# Fitting a nanobody to a repeat protein from Salipiger aestuarii

How can one binder satisfy a surface where acidic and basic side chains lie among small residues and an exposed tryptophan? Burying a charge costs energy unless it finds a partner, while nonpolar patches call for matching shapes. This is the problem posed by our target, a TIGR01451-family repeat protein from Salipiger aestuarii, possibly a single domain of it.

Target sequence: MPTKHDIPDYRHGETLQLSVTLSNDGGPVTSGTVVFRAGQRGQAALVELPLTHAGSGLWTLDANASALAPLTSGAVFGYEIWETASARVFLTGELRVNRSLSVPT

Starting nanobody: QVQLVESGGGLVQAGGSLRLSCAASGSSSLFIRMGWYRQAPGKQRDFLAVITDTGSAHYADSVKGRFTISRDNAKNTAYLQMNSLKVEDTAVYYCAAKLPFTEDPEYWGQGTQVTVSS

In silico complex, binder last:
């Protein structure tokens, strides 16, 4: 069963930084392709972004604002983190996108 | 109610081909991914292939180059083209599908038997 983990406060227009430690029956997940996907309930994915392995099963996402632009402010999206070579889902949750308090010039 | 039904299994000689189908009913939503798995008697269920809603396909190393997954979103159906079949491919083949970003578990079909004879 994948771990549920909600992201309660992502501000639209900012970077999203996530770190997760992934393991399976053989120990830390240290290779392969690990992907973050997000979208509205019942809809196709709006975002698909790869994670980078940083060692010993630690995987990071450092997504800039343009990669996340389709996730509109004021909404809650579903997301998942999964490994493509096994179709295993490690994390699922909700991502709440809040309005940015700063307007870019 | 979402239901998945596999078809296309059967008996085939080694070196032959089969095309499996997985028809989904009971949902108007596109599945965020559809996949194929297999289980031989006394063994764990093995992942084979998965295809996403955007058409990206991914394969287990054991079947790369021999199996091809595809989907027809208008029919809510996934396909597995299996070529160059080997005796060790003998198993019950299962389809699985996931609704987009819901808390529902994956849906599973009841399976179709594939038997590869030498």
């Amino acid at each position: 069963m994948p771990t549920k983990h909600d992201i309660p406060d992502y501000r639209h227009g900012e970077t999203l930084q996530l770190s997760v430690t992934l393991s399976n029956d053989g120990g830390p997940v240290t290779s392969g392709t690990v992907v973050f996907r997000a979208g509205q309930r019942g809809q196709a994915a709006l975002v698909e972004l790869p994670l980078t392995h940083a060692g010993s099963g630690l995987w990071t996402l450092d997504a800039n604002a343009s990669a996340l632009a389709p996730l509109t402010s004021g909404a809650v999206f579903g997301y998942e983190i999964w490994e493509t070579a096994s179709a295993r889902v490690f994390l699922t949750g909700e991502l709440r996108v809040n309005r940015s308090l700063s307007v870019p010039t | 109610q979402v239901q998945l039904v596999e078809s296309g299994g059967g008996l085939v000689q080694a070196g032959g081909s089969l095309r499996l189908s997985c028809a989904a009913s009971g949902s108007s939503s596109l599945f965020i991914r559809m996949g194929w798995y297999r289980q031989a008697p006394g063994k764990q269920r093995d992942f084979l292939a998965v295809i996403t809603d955007t058409g990206s396909a991914h394969y287990a190393d054991s079947v790369k180059g021999r199996f091809t997954i595809s989907r027809d979103n208008a029919k809510n159906t996934a396909y597995l083209q299996m070529n160059s079949l080997k005796v060790e491919d003998t198993a019950v083949y299962y389809c699985a599908a996931k609704l987009p970003f819901t808390e529902d578990p994956e849906y599973w079909g009841q399976g179709t038997q594939v038997t590869v004879s030498s």

All structures and binding effects here are predicted by computer, not measured. Numbering is sequential along each chain, not an antibody scheme. Every substitution is in the binder, and each variant is compared with the parent, the best design so far.

## 1. Position 58

Q: Predict the direction in which His58Tyr, in CDR2, shifts affinity.

A: Neither direction; predicted affinity is about unchanged. Histidine rests against target Thr84, and the larger tyrosine also reaches target Trp82. The extra aromatic contact brings no clear benefit, and the parent stays.

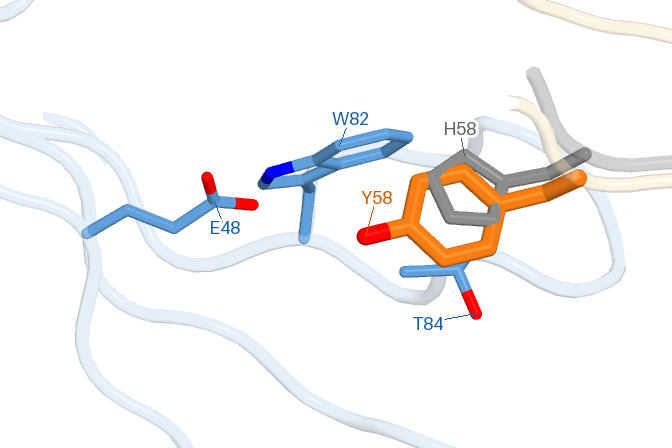
His58Tyr beside target Glu48, Trp82 and Thr84, with the old side chain gray, the new one orange and target residues blue. These views use one predicted model apiece and draw its polar contacts as dashes; the description keeps to bonds found in a majority of the models.

## 2. Position 54

Q: Is Thr54Val, in CDR2, expected to make a better binder?

A: No, it is predicted to be much the same. Threonine only grazes target Arg37 and Glu48, and valine grazes just Glu48. Trading a hydroxyl for a methyl seems to matter little here, so the parent stays.

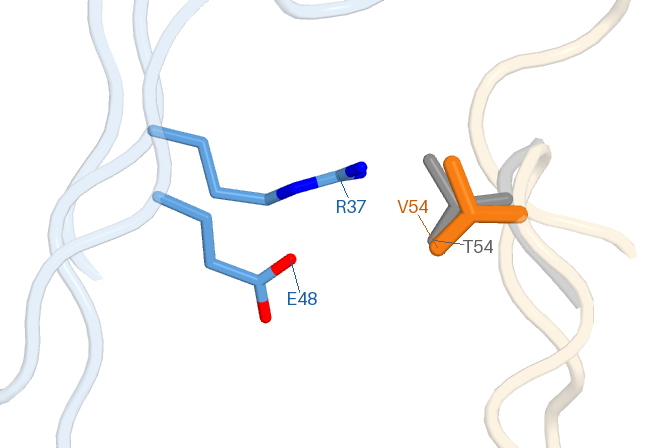
Thr54Val with target Arg37 and Glu48.

## 3. Positions 58, 98, 99 and 106

Q: Rate His58Tyr with the CDR3 substitutions Lys98Arg, Leu99Ile and Glu106Asp: helps, hurts, or neutral?

A: The set helps predicted binding and becomes the parent. Lys98 had no stable contact, whereas arginine forms a salt bridge with target Glu80 and lies against target Val89. Tyr58 again reaches target Trp82, Ile99 brushes target Gly42, and position 106 stays out of contact. Arginine's broad charged head suits a carboxylate, making it a plausible contributor, but it is not tested alone.

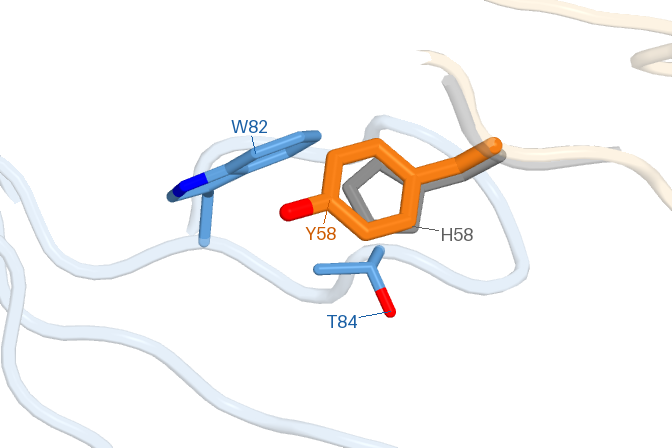
His58Tyr with target Trp82 and Thr84.

## 4. Positions 31 and 100

Q: Do Phe31Val in CDR1 and Pro100Ile in CDR3 make a weaker binder?

A: Yes, weaker in the prediction, and both are dropped. Valine loses the ring's contacts with target Gln43 and Ala44. Isoleucine leans on target Arg41 but lacks proline's backbone hydrogen bond to target Gly42. The fit along this target loop changes, though the contacts do not single out a cause.

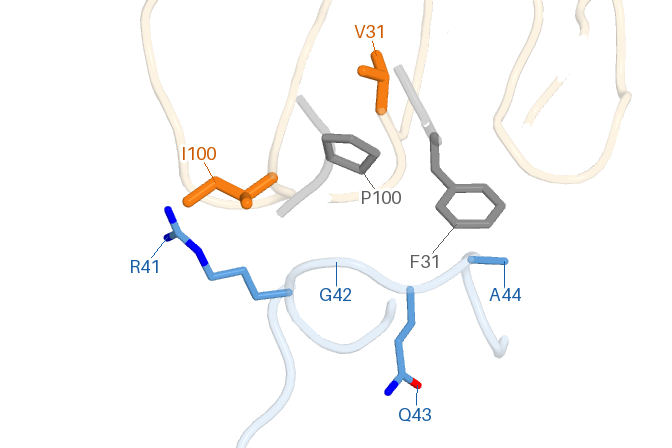
Pro100Ile and Phe31Val with target Arg41, Gly42, Gln43 and Ala44.

## 5. Positions 28 and 53

Q: Which way do Ser28Asn in CDR1 and Asp53Glu in CDR2 shift affinity?

A: Upward; predicted affinity rises, and this becomes the parent. Neither residue at 28 holds the target. Like aspartate, Glu53 forms a salt bridge with target Arg37, touches target Ala44 and hydrogen-bonds to the backbone of target Ala45. It also approaches the like-charged target Glu48. Its longer reach may ease the geometry, but the contacts do not explain the gain.

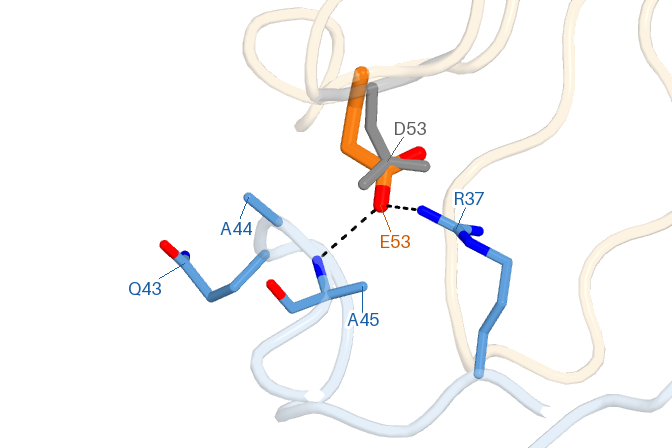
Asp53Glu with target Arg37, Gln43, Ala44 and Ala45.

## 6. Positions 31, 100, 102 and 103

Q: Do Phe31Leu, Pro100Ser, Thr102Val and Glu103Ser make a better binder?

A: No, predicted binding is about level, and the parent stays. Leu31 loses hold of target Gln43 and Ala44, which binder Leu30 takes over. In CDR3, Ser100 trades the bond to target Gly42 for contact with target Arg41, while Val102 leaves Arg41 for target Gly78, Gly93 and Glu94. Ser103 gives up a salt bridge to target Lys4. Gains and losses may cancel.

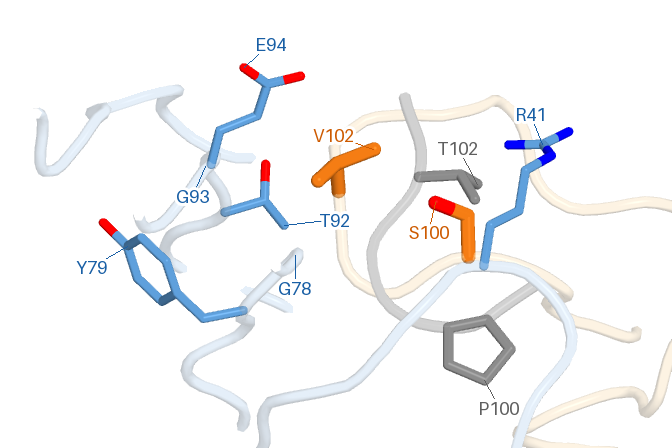
Thr102Val and Pro100Ser near target Arg41, Gly78, Gly93 and Glu94, with the parent laid onto the new pose.

## 7. Positions 53 and 99

Q: Rate Glu53Asp with Ile99Leu: helps, hurts, or neutral?

A: The pair hurts predicted binding and is dropped. Asp53 keeps the salt bridge to target Arg37 but loses target Ala44 and Ala45, and Leu99 no longer brushes target Gly42. Aspartate made those alanine contacts in earlier designs, so its shorter length cannot be the whole explanation.

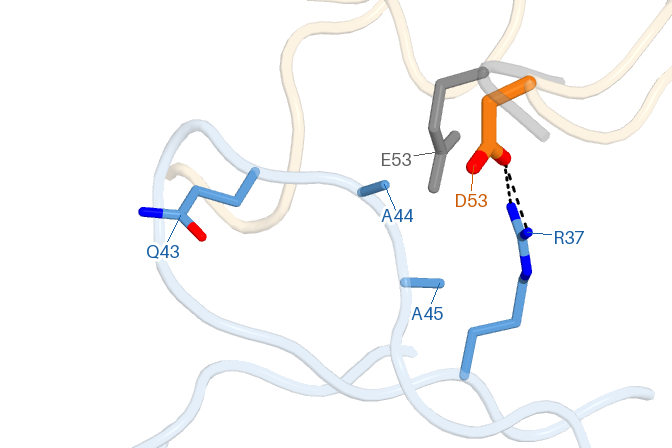
Glu53Asp with target Arg37, Gln43, Ala44 and Ala45.

## 8. Positions 28 and 31

Q: Do Asn28Lys and Phe31His, both in CDR1, make a weaker binder?

A: No, predicted binding is about unchanged, and the parent stays. Position 28 remains out of contact, while histidine keeps target Gln43 and releases target Ala44. This edge apparently tolerates a smaller, more polar ring.

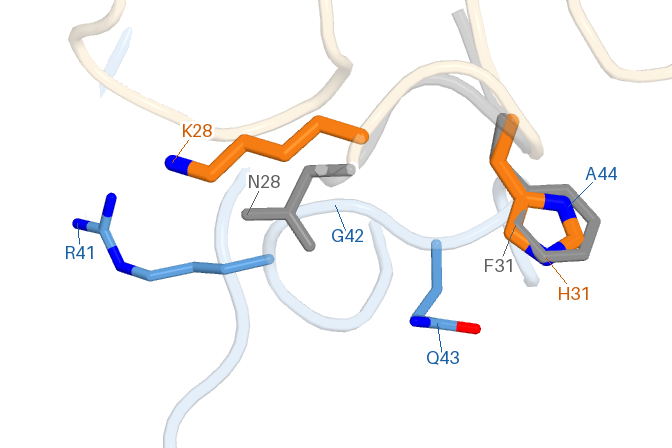
Phe31His and Asn28Lys with target Arg41, Gly42, Gln43 and Ala44.

## 9. Positions 52, 53, 58 and 59

Q: Predict how Thr52Gly, Glu53Gly, Tyr58Asp and Tyr59Thr, all in CDR2, shift affinity.

A: Sharply downward in the prediction, so all are dropped. No reliable binding arrangement emerges. In the parent, Thr52 and Tyr58 cover target Trp82, Glu53 pairs with target Arg37, and Tyr59 skims target Ala85. The glycines strip away side chains and aspartate puts charge beside the tryptophan, which together probably dismantle this patch.

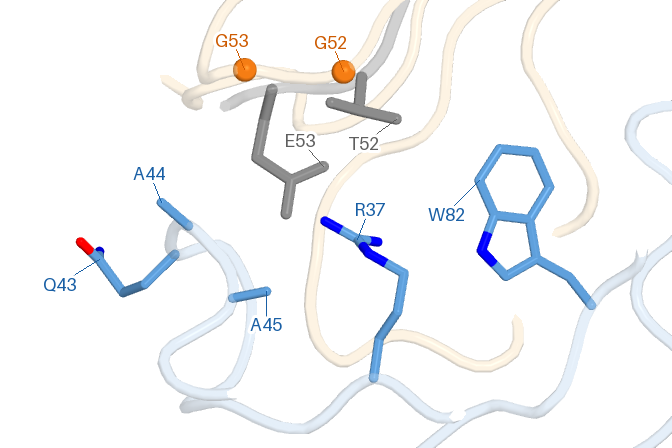
Glu53Gly and Thr52Gly near target Arg37, Ala44, Ala45 and Trp82, with the variant laid onto the parent's pose.

## 10. Position 100

Q: Does Pro100Ser alone make a better binder?

A: Yes, it is predicted to, and it becomes the parent. Serine contacts target Arg41 in place of proline's backbone bond to target Gly42. Binder Leu30 now bonds to that glycine's backbone and lies against target Gln43 and Ala44. A small, flexible residue may let the loops settle together. Removing proline is not sufficient, since the variants with Ile100 or with Ser100 among other changes brought no gain.

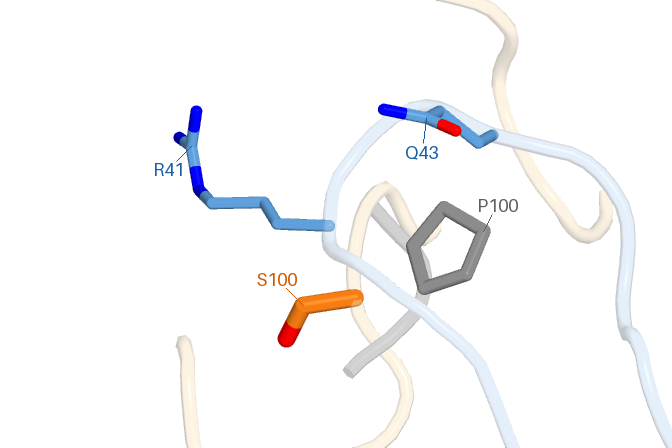
Pro100Ser with target Arg41 and Gln43.

## 11. Position 50

Q: Rate Val50Glu, in CDR2: helps, hurts, or neutral?

A: It hurts predicted binding badly and is dropped. Valine fits against target Trp82 and Ala87, whereas glutamate merely grazes Ala87. Binder Arg33 also loses Trp82, and new polar contacts elsewhere do not compensate. A carboxylate is probably too costly to bury on this nonpolar patch.

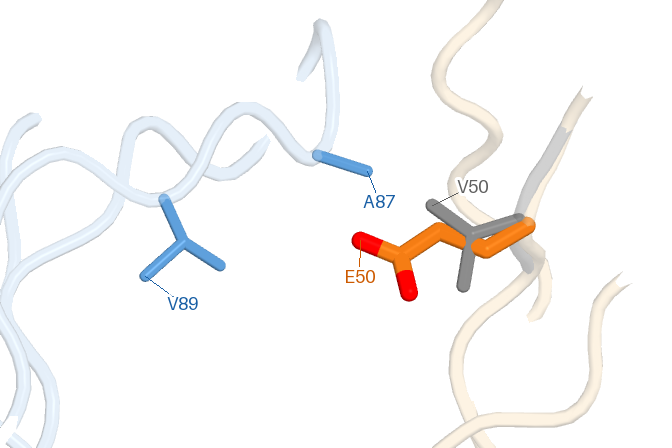
Val50Glu near target Ala87 and Val89, with the parent laid onto the new pose.

## 12. Positions 53 and 100

Q: Do Glu53Met and Ser100Phe make a weaker binder?

A: Yes, far weaker in the prediction, and both are dropped. The variant has no dependable placement on the target. Methionine cannot replace the salt bridge to target Arg37, and phenylalanine may crowd the spot beside target Arg41. Either or both could be responsible.

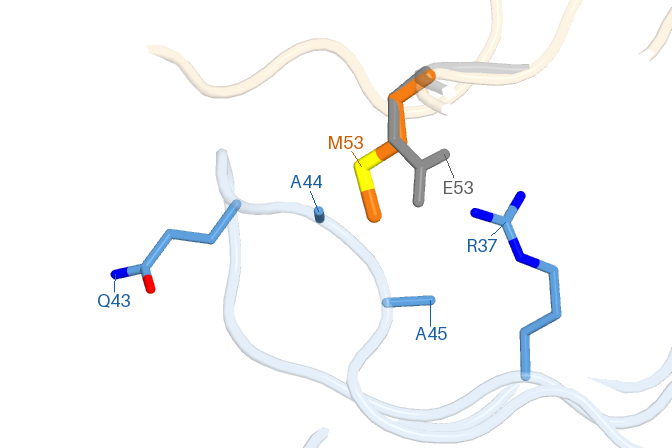
Glu53Met near target Arg37, Gln43, Ala44 and Ala45, with the variant laid onto the parent's pose.

## 13. Positions 33, 99, 101 and 104

Q: Which way do Arg33Tyr, Ile99Glu, Phe101His and Asp104Phe shift affinity?

A: Steeply downward in the prediction, so the parent stays. The modelled complex is too uncertain to read. Replacing CDR1's Arg33 and CDR3's Asp104 removes salt bridges to target Glu80 and Arg41, respectively. Ile99, which lay along target Arg41 and Gly42, becomes charged, and the ring at 101, seated by target Gly39 and Gly78, becomes polar. The blame cannot be divided.

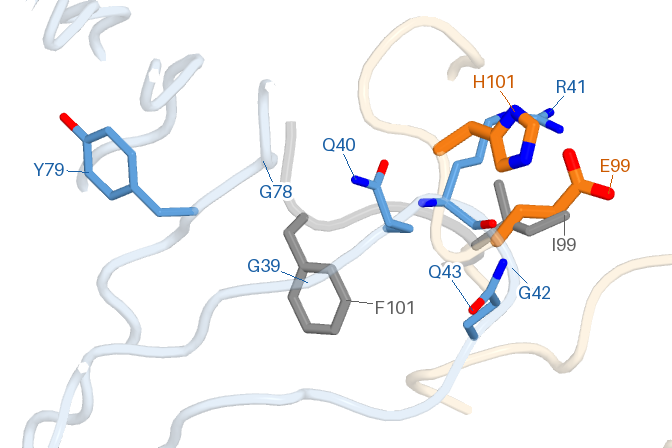
Phe101His and Ile99Glu near target Gly39, Arg41, Gly42 and Gly78, with the variant laid onto the parent's pose.

## 14. Positions 59 and 98

Q: Do Tyr59Ser and Arg98Leu make a better binder?

A: No, a far worse one is predicted, and both are dropped. Leu98 loses the salt bridge to target Glu80 and the contact with target Val89. Ser59 loses only a glancing touch on target Ala85, although framework Phe47 also leaves target Ala85 and Ser86. The missing arginine is the likelier cause, but Tyr59 could support the binder's own structure.

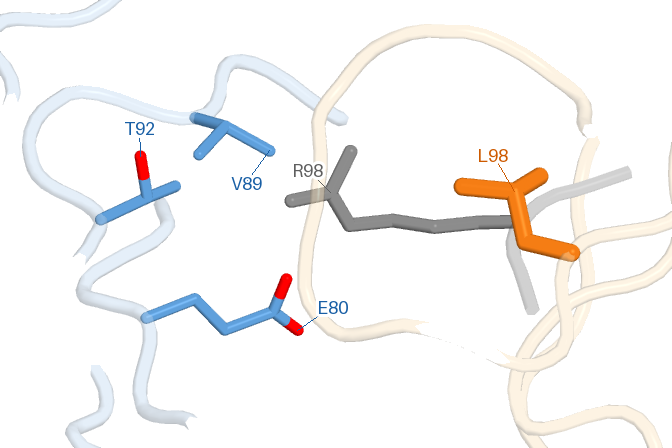
Arg98Leu with target Glu80, Val89 and Thr92.

## 15. Positions 30 and 101

Q: Rate Leu30Tyr with Phe101His: helps, hurts, or neutral?

A: The pair hurts predicted binding greatly and is dropped. In CDR1, Tyr30 keeps leucine's contacts with target Gly42, Gln43 and Ala44. His101 stays by target Gly39 and Gly78 and adds hydrogen bonds to the target backbone, but loses target Arg37. Those bonds may not repay the cost of burying a polar ring, though Tyr30 could also contribute.

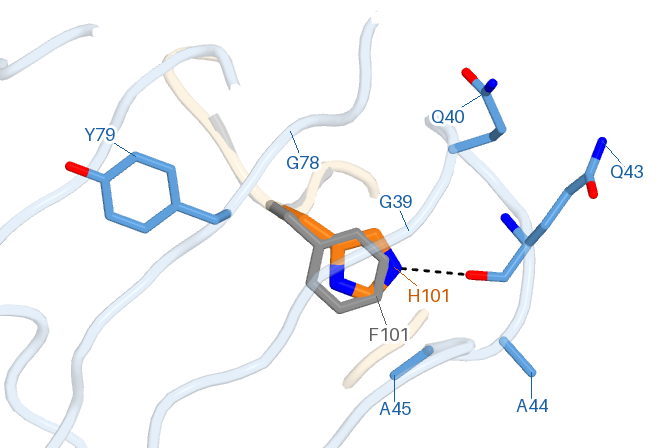
Phe101His with target Gly39, Gln43, Ala45, Gly78 and Tyr79.

## 16. Positions 100, 101, 104 and 107

Q: Do Ser100Asp, Phe101Leu, Asp104Tyr and Tyr107Glu, all in CDR3, make a weaker binder?

A: Yes, predicted binding is much weaker, and the parent stays. Asp100 gains a salt bridge to target Arg41, while Tyr104 gives one up and touches target Pro2. Glu107 loses a faint contact with Arg41. Leu101 no longer reaches target Gln40 or Ala45, suggesting that it fills the site less well than a flat ring, though it is not tested alone.

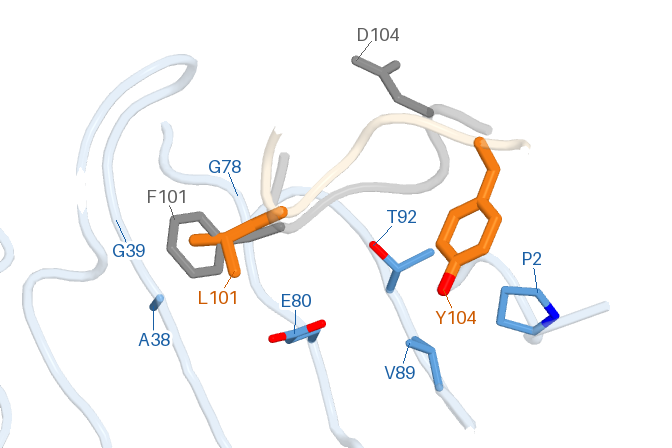
Phe101Leu and Asp104Tyr with target Pro2, Ala38, Gly39, Gly78 and Glu80.

## 17. Position 58

Q: Predict the direction in which Tyr58Leu shifts affinity.

A: Downward; predicted affinity falls heavily, and the parent stays. Leucine leaves target Trp82 and Thr84 and only skims target Ser86, Ala87 and Arg88. Binder Arg33 loses Trp82 too. Since histidine and tyrosine performed alike, this position seems to need a flat ring more than hydrophobicity.

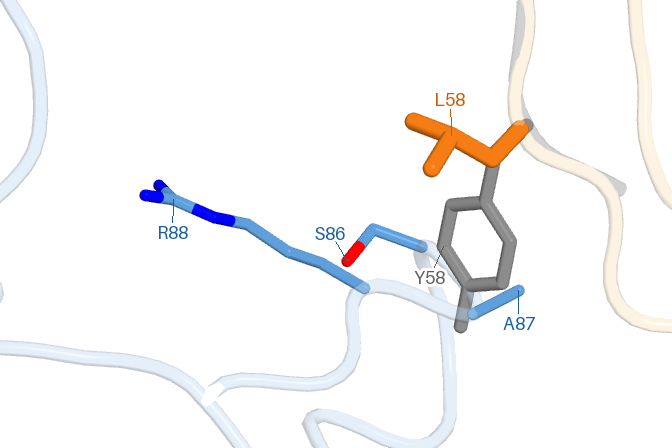
Tyr58Leu near target Ser86, Ala87 and Arg88, with the parent laid onto the new pose.

## What this target wants

The best design is variant 10, carrying Ser28Asn, Asp53Glu, His58Tyr, Lys98Arg, Leu99Ile, Pro100Ser and Glu106Asp. Its modelled interface is confident, and it is predicted to bind far better than the starting nanobody.

Final sequence: QVQLVESGGGLVQAGGSLRLSCAASGSNSLFIRMGWYRQAPGKQRDFLAVITETGSAYYADSVKGRFTISRDNAKNTAYLQMNSLKVEDTAVYYCAARISFTEDPDYWGQGTQVTVSS

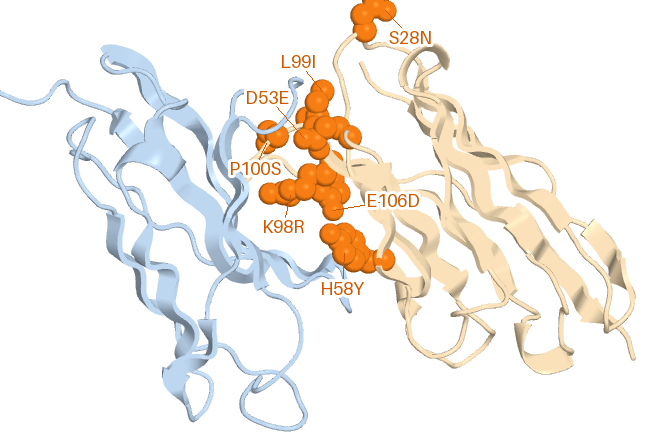
The whole final complex, with the target pale blue, the binder pale orange and side chains that differ from the start as orange spheres.

The predictions favor nonpolar and aromatic cover around target Trp82, with an uncharged valine at binder position 50 and a ring at 58. They favor a small serine at 100 over proline. These preferences rest on single substitutions.

Evidence from combined substitutions is less certain. It favors Phe101 in the site lined by target Ala38, Gly39, Gly78 and Tyr79, and matched charges around it: binder Arg33 and Arg98 for target Glu80, binder Glu53 for target Arg37, and binder Asp104 for target Arg41. Binder positions 28 and 54 appear more tolerant.

The changes to avoid, by these predictions, are acid at 50, leucine at 58, and combinations that replace Phe101 or strip the charge from 53 or 98.